Target, an HTH-type transcriptional regulator from Bacteroidota (possibly one domain of it): MKLVEAKAAFIQTWARLGTEWGISRSMAQVHALLLVSDKALSTEDVMQELQISRGNANMNLRELVTWNLLYRELVPGERREFFRAEKDIWEVAKRIARERKRRELEPLLRELDVLKQVDDPAEPGAQSFVHTVQDIRGFVAKADKGLERMLQADENWFFGTILKLLK

Starting design, an 88-residue minibinder: MSEEEEEEEIEEIRTEIILLLIKAFHNFFEILQILVKIVKSKSNGGDDIEELLKRFISKMKGFMSDLKEVKRAAKELNELEEEEEEEE

Here is the predicted structure of the unmutated complex.
Amino acid sequence: MKLVEAKAAFIQTWARLGTEWGISRSMAQVHALLLVSDKALSTEDVMQELQISRGNANMNLRELVTWNLLYRELVPGERREFFRAEKDIWEVAKRIARERKRRELEPLLRELDVLKQVDDPAEPGAQSFVHTVQDIRGFVAKADKGLERMLQADENWFFGTILKLLK
Amino acid sequence: MSEEEEEEEIEEIRTEIILLLIKAFHNFFEILQILVKIVKSKSNGGDDIEELLKRFISKMKGFMSDLKEVKRAAKELNELEEEEEEEE
């Protein structure tokens, strides 16, 4: 297989897997291109390589920087912005999980806090409902803290210690 | 198997585990979102609780399957690393 064909196949595969990870297909395609590139790419490079609009490229590049999956790189003598991907897959996994935690898990905790504020606590069923919401909130909060601890894990510590305990 | 081939296999299995963990986290986040939607549906007189429960069960099965795959890959990795230690 030629290198060009292998890179194209990787981009398609990564885009498909990215949706299984909760990343949009468009965002995953841009990410994959930067992952397989041996140099920093400009917005125009991304537009040309993926055959997408400037708006689409800009939106996805900005989101990927927000997720800490890309870095902005200043090239001396160039006015254009260039981008480079984080190549460490362990770091990529942790950064994806961290952003999803911030965007999705933390708002769920706030939503559960709103749901337990009933107008009439004496209404039949109200205390049982609030108790149920409080139990669910407790579970979600424990998941949030557990994930935060996992996001601080070193790769060698994880594979060398945690996974060996699964015997 | 050469030392280089064994190191490549170890890295492939580590990468597989990392990708499975990302997928497992996604399914877990979906489960939590569905759980909250179920609570909201009961609070508001829930229109589509049966569909939400079907989605919940589906995502739970996916999550459990991902964890089983992590366990399988972890055992394979441990076996390869134990073989390497014995050769030293």

The site is mostly helical and hydrophobic, with a charged patch around target Arg100 and Glu104. The binder's helix 1 runs along it from target Phe159 to Phe129, while helix 2 touches the end near target Leu163.

Structures and outcomes are computed, so read every binding effect as a prediction. Each candidate makes replacements in the baseline, the best binder so far, and is compared with it.

## Candidate 1

Q: What does I22L+L32N+K59E do to the starting design?

A: Predicted affinity rises, and this becomes the baseline. Binder Leu22 keeps isoleucine's packing against target Trp21, Ala93 and Ile96. Binder position 32 trades target Phe139 and Val140 for Leu105, while position 59, on helix 2, has no lasting contact before or after. Binder Glu30 gains a salt bridge to target Arg100, which may help, but no replacement can take sole credit.

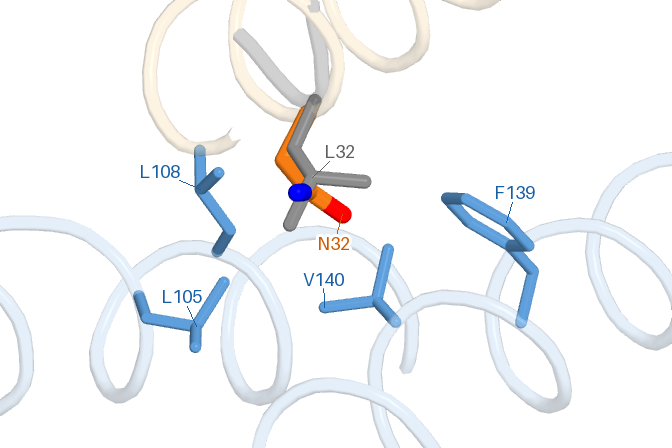
L32N near target Leu105, Phe139 and Val140, with the old side chain gray, the new one orange and target residues blue. In every panel, a dashed line is a polar contact in that particular model; the discussion ignores those that don't recur across predictions.

## Candidate 2

Q: How does L22F+F28L fare?

A: Predicted affinity falls sharply, and the binder cannot be placed reliably. Phenylalanine may crowd the space binder Leu22 fills between target Trp21, Ala93 and Ile96, while leucine may not reach target Ala143 as binder Phe28 does.

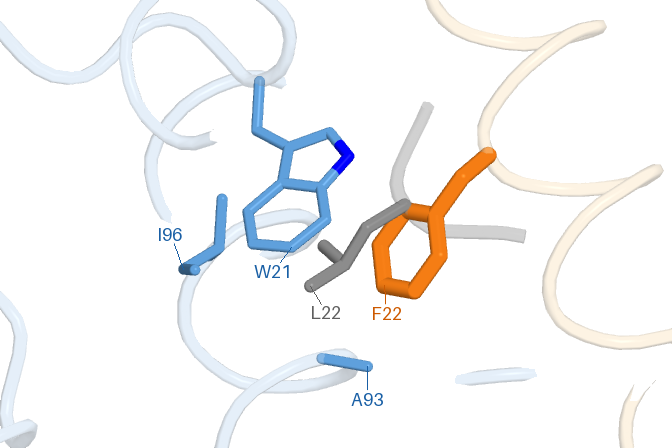
L22F with target Trp21, Ala93 and Ile96.

## Candidate 3

Q: What follows from H26T+N32I?

A: Predicted affinity falls. Binder His26 lies against target Glu20, Trp21 and Gly22 and hydrogen-bonds to Arg100. The shorter threonine holds only target Trp21, through packing and a backbone hydrogen bond. Binder Ile32 adds packing on target Leu108 and Val140, apparently too little to compensate.

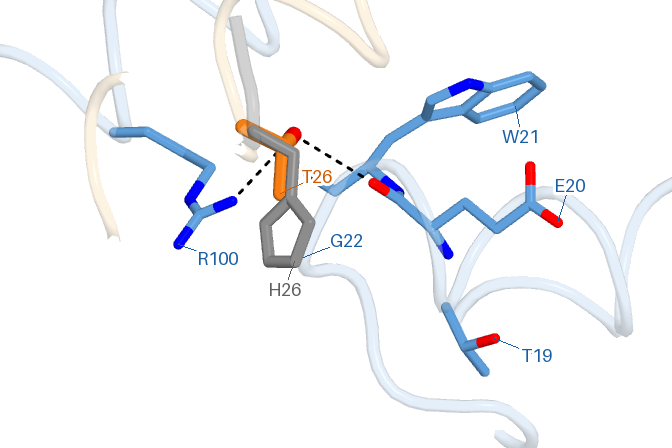
H26T with target Glu20, Trp21, Gly22 and Arg100.

## Candidate 4

Q: What is the effect of I18D+F28W+K40N?

A: Predicted affinity falls steeply, with no dependable model of the complex. Aspartate puts a charge where binder Ile18 meets the hydrophobic target Ile89, Trp90 and Phe159, a likely penalty. Binder Trp28 adds bulk by target Ala143, and binder Asn40 cannot keep lysine's salt bridge to target Glu111.

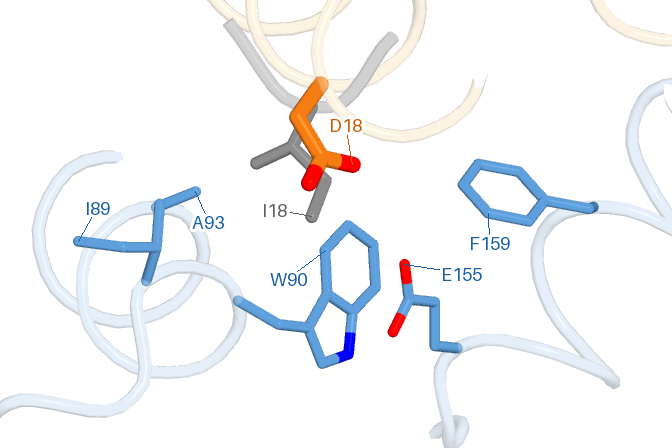
I18D with target Ile89, Trp90 and Phe159.

## Candidate 5

Q: Where does R14K+I18A+L22A lead?

A: To a large fall in predicted affinity and an uncertain binding position. Alanines at binder positions 18 and 22 probably leave gaps against target Trp90, Trp21 and their neighbors. Binder Lys14 keeps arginine's charge beside target Phe159 but lacks its flat tip.

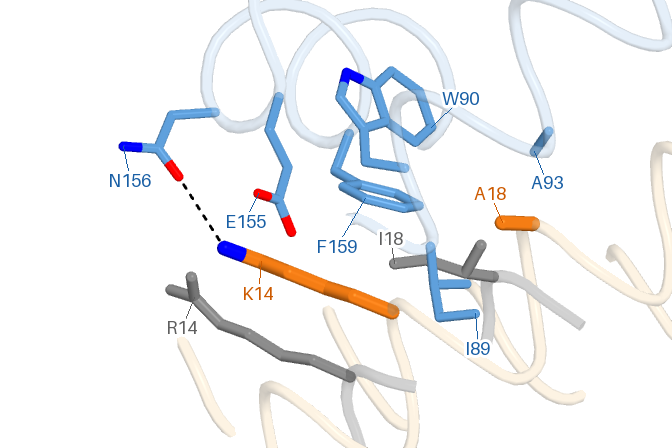
I18A and R14K with target Ile89, Trp90, Glu155 and Phe159.

## Candidate 6

Q: What happens with R14W+E30D?

A: Predicted affinity falls a long way, and no trustworthy complex emerges. Tryptophan may fit poorly where binder Arg14 rests on target Phe159. Aspartate, one carbon shorter, may be unable to keep binder Glu30's salt bridge to target Arg100.

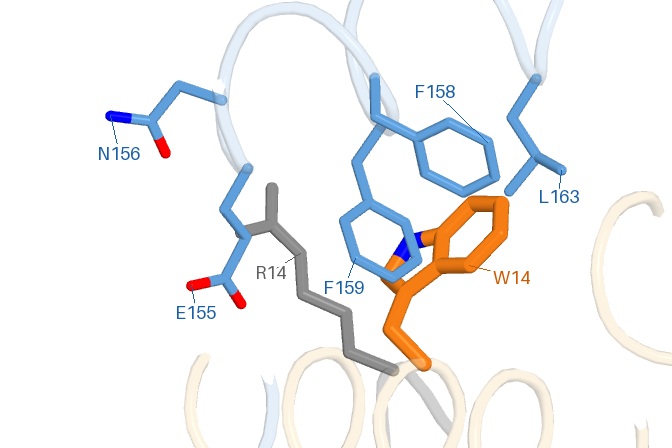
R14W overlaid on the baseline's pose, with target Glu155, Asn156 and Phe159.

## Candidate 7

Q: How does R14H+N32L+K75R compare?

A: Predicted affinity holds about level, so the baseline stays. Binder His14 packs on target Phe159 as arginine does. Restoring binder Leu32 swaps target Leu105 for Phe139, and binder position 75, on helix 2, loses only a faint touch on target Lys167. This suggests that asparagine at binder position 32 is not essential.

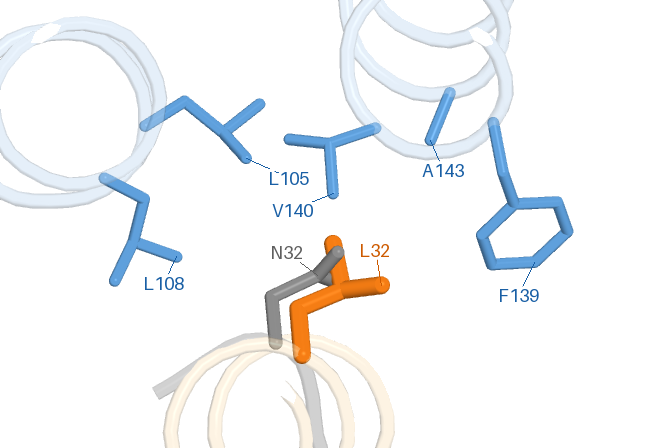
N32L with target Leu105, Phe139 and Val140.

## Candidate 8

Q: What does K71D+N78M do?

A: Predicted affinity falls heavily, leaving the binder's placement in doubt. Both replacements are on helix 2, where binder Lys71 grazes target Leu166 and binder Asn78 rests on target Lys164. Such light contacts do not explain so large a loss.

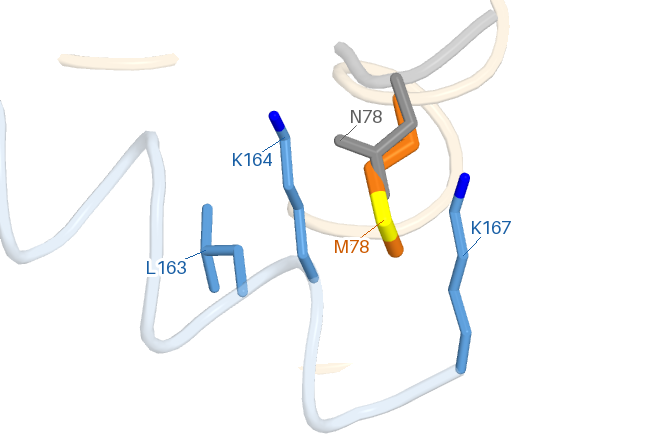
N78M with target Leu163, Lys164 and Lys167.

## Candidate 9

Q: What comes of E30G+I31T+K40F?

A: A steep fall in predicted affinity, without a credible bound structure. Binder Glu30 and Lys40 give up the charges that pair with target Arg100 and Glu111. Binder Ile31 only brushes target Phe139, but glycine followed by threonine may also destabilize helix 1.

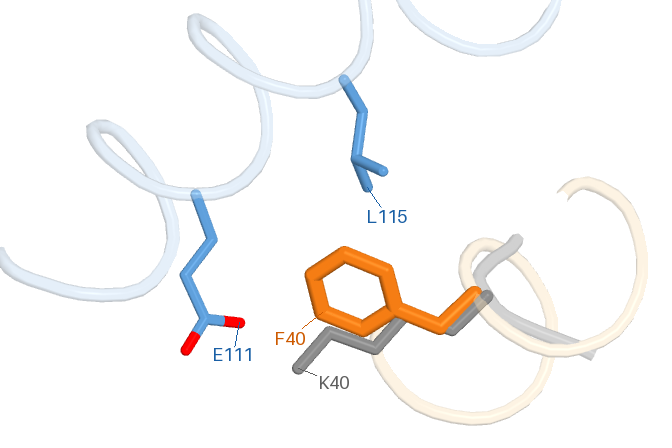
K40F overlaid on the baseline's pose, with target Glu111 and Leu115.

## Candidate 10

Q: How does R14E+L21Y turn out?

A: Predicted affinity falls sharply, and the modelled arrangement is unreliable. Binder position 14, which packs on target Phe159, turns negative near target Glu155 and may be repelled. Tyrosine may be too large or polar where binder Leu21 meets target Phe158.

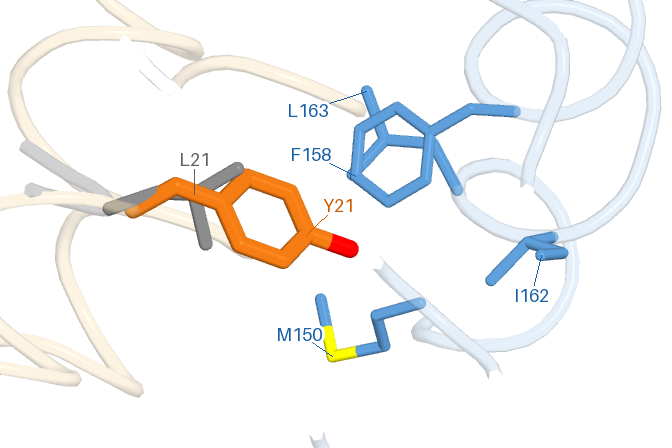
L21Y overlaid on the baseline's pose, with target Met150, Phe158 and Ile162.

## Candidate 11

Q: What is the result of F25Y+F29Y+K71M?

A: Predicted affinity falls far, with no clear way for the chains to dock. Binder Phe25 packs against target Ala97, Leu147 and Met150, and binder Phe29 against target Arg100, Lys101, Leu105 and Leu147. Added hydroxyls may find neither room nor hydrogen-bond partners there. Binder Lys71 only skims target Leu166, though its replacement could contribute.

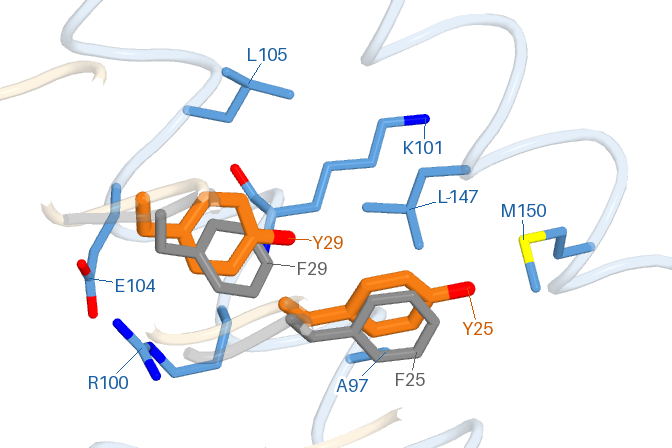
F25Y and F29Y with target Ala97, Arg100, Leu105, Leu147 and Met150.

## Candidate 12

Q: What happens with S43K+D66T?

A: Predicted affinity rises, and both replacements enter the baseline. Binder Ser43 touches only target Phe129. The longer lysine keeps that contact, packs on target Leu115 and hydrogen-bonds to the backbone of target Leu115 and Gln117. Binder position 66, on helix 2, makes no consistent contact either way, so lysine is the likelier cause, although it is not tested alone.

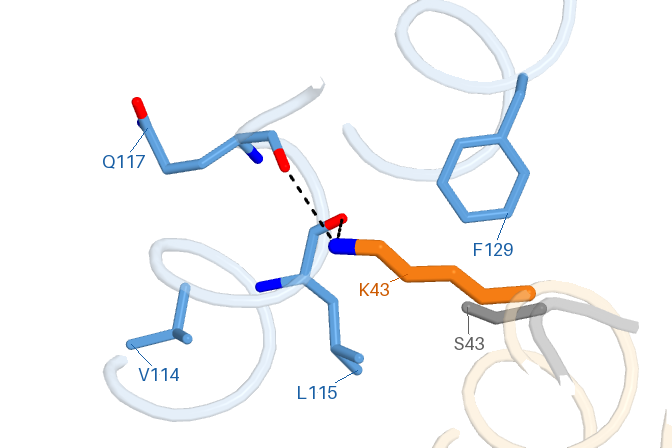
S43K with target Leu115, Gln117 and Phe129.

## Candidate 13

Q: How does L19I+K40Y fare?

A: Predicted affinity falls greatly. Binder Leu19 packs on target Trp14 and Trp21 and makes a backbone hydrogen bond to the latter; isoleucine keeps only the Trp21 packing. Binder Tyr40 loses lysine's salt bridge to target Glu111 and its packing on Leu115. Binder Lys43 also loses its hydrogen bonds, so the cost probably comes from two separate regions.

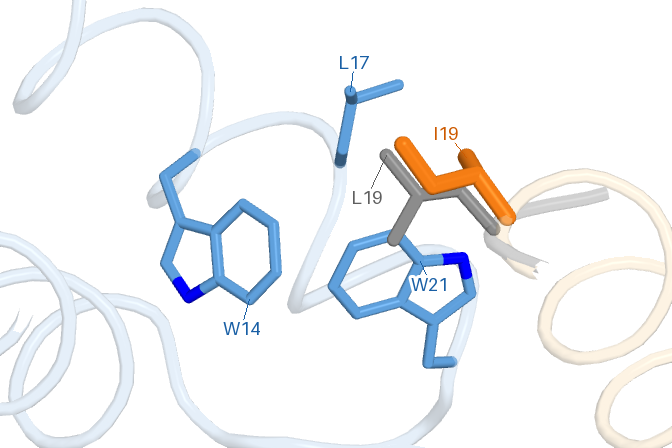
L19I with target Trp14, Leu17 and Trp21.

## Candidate 14

Q: What is the effect of H26N+Q33K?

A: Predicted affinity rises, making this the baseline. Binder Asn26 keeps histidine's hydrogen bond to target Arg100, which threonine loses in candidate 3, and adds one to the backbone of target Glu20. Binder Lys33 turns glutamine's hydrogen bond with target Glu104 into a salt bridge and packs on target Leu108. Together these gains seem to outweigh any repulsion between binder Lys33 and target Arg100.

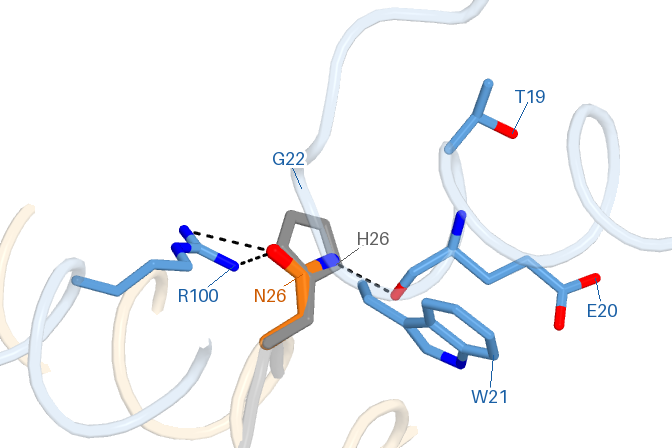
H26N with target Glu20, Trp21 and Arg100.

## Candidate 15

Q: What follows from V39A+N78K?

A: Predicted affinity is essentially unchanged, and the baseline stands. Binder Val39 packs on target Leu115 and Phe129, which alanine only grazes. Binder Lys78 likewise loosens asparagine's contact with target Leu163. New packing of binder Lys42 on target Phe129 and binder Asn32 on target Val140 may offset this.

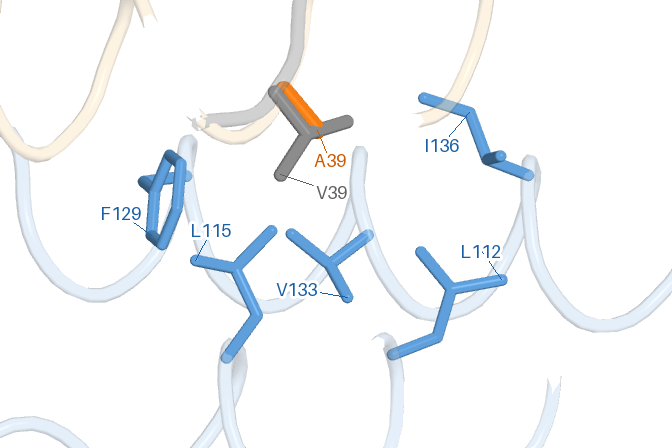
V39A with target Leu115, Phe129, Val133 and Ile136.

## Candidate 16

Q: Where does L19S+E30N lead?

A: Predicted affinity falls. Binder Ser19 gains a hydrogen bond to target Trp21 but, like isoleucine, loses leucine's packing on target Trp14. Neutral binder Asn30 scarcely reaches target Arg100, so glutamate's salt bridge disappears. The new hydrogen bond apparently cannot cover these losses.

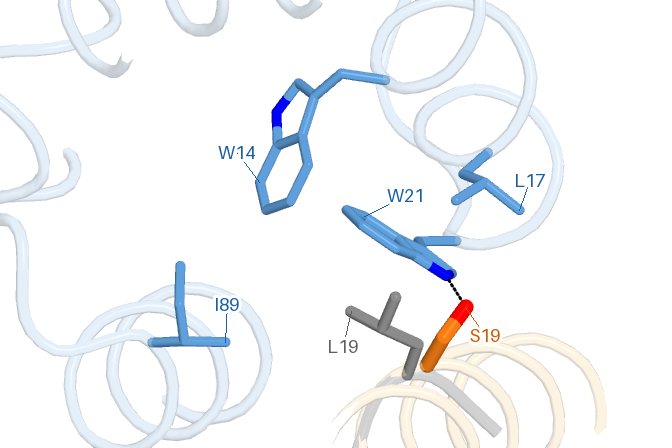
L19S with target Trp14, Leu17 and Trp21.

## Candidate 17

Q: What does R14K+L19S+N78K do?

A: The fall in predicted affinity is large. In this baseline, binder Arg14 forms a salt bridge with target Glu155 and a hydrogen bond with Asn156; lysine retains only the packing on target Phe159. Binder Ser19 again loses target Trp14, while binder Lys78 keeps target Leu163 and adds a hydrogen bond to the Leu166 backbone. Comparison with candidates 15 and 16 suggests that R14K adds to the loss, without isolating it.

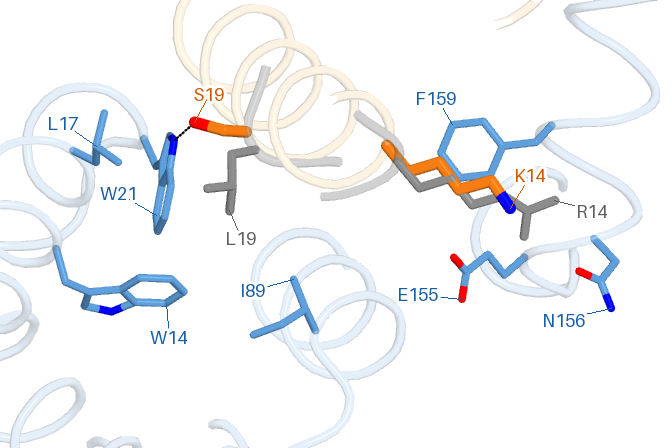
L19S and R14K with target Trp14, Trp21, Glu155, Asn156 and Phe159.

## Candidate 18

Q: How does L22K+K33N+K75R compare?

A: Predicted affinity falls sharply, and the complex cannot be modelled with confidence. Binder Lys22 brings a charge to leucine's hydrophobic seat among target Trp21, Ala93 and Ile96, while binder Asn33 cannot form lysine's salt bridge to target Glu104. K75R, at a position that only brushes target Leu166, appears in the neutral candidate 7 and is less suspect.

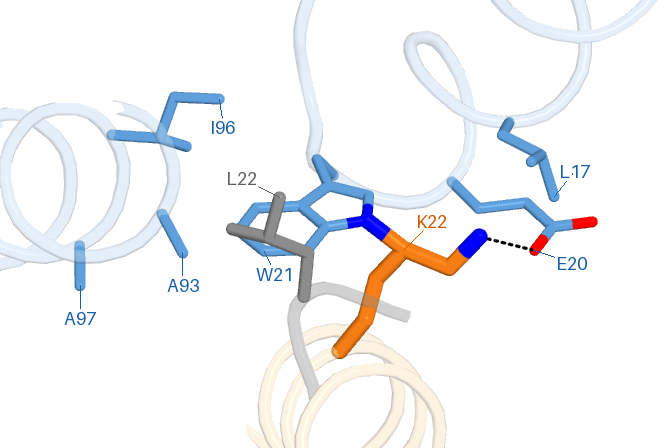
L22K with target Trp21, Ala93 and Ile96.

## What the target wants

The best design is candidate 14, which carries I22L+H26N+L32N+Q33K+S43K+K59E+D66T. Its interface is modelled with confidence, and its predicted affinity is far above the starting design's.

Final sequence: MSEEEEEEEIEEIRTEIILLLLKAFNNFFEINKILVKIVKSKKNGGDDIEELLKRFISEMKGFMSTLKEVKRAAKELNELEEEEEEEE

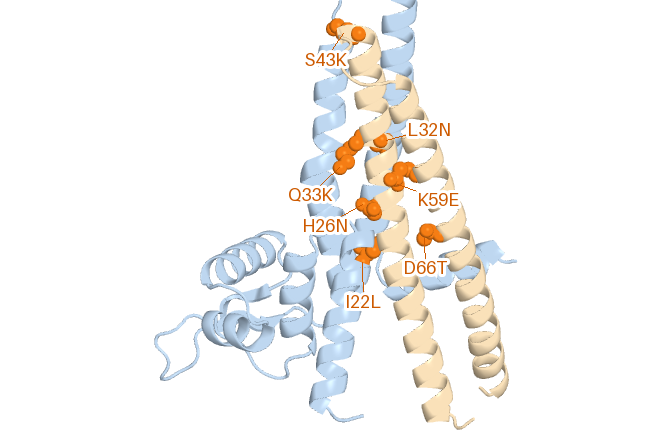
The final complex, with the target pale blue, the binder pale orange and side chains that differ from the start as orange spheres.

The predictions favor a closely fitted hydrophobic face on helix 1. Binder Ile18, Leu19, Leu21 and Leu22 cover the target's aromatic residues Trp14, Trp21, Trp90, Phe158 and Phe159, while binder Phe25, Phe28 and Phe29 fill the region around target Ala143 and Leu147.

Around this core, they favor polar side chains with the right reach and charge. Binder Arg14 pairs with target Glu155, Glu30 with target Arg100, Lys33 with target Glu104 and Lys40 with target Glu111. Binder Asn26 links target Glu20 and Arg100, and binder Lys43 reaches the target backbone at Leu115 and Gln117. Binder positions 32 and 39 look more tolerant.

Since replacements always come in groups, individual roles remain inferences. The predictions argue against charging, shrinking or enlarging the hydrophobic core, adding hydroxyls to its phenylalanines, and removing or shortening the salt-bridging side chains.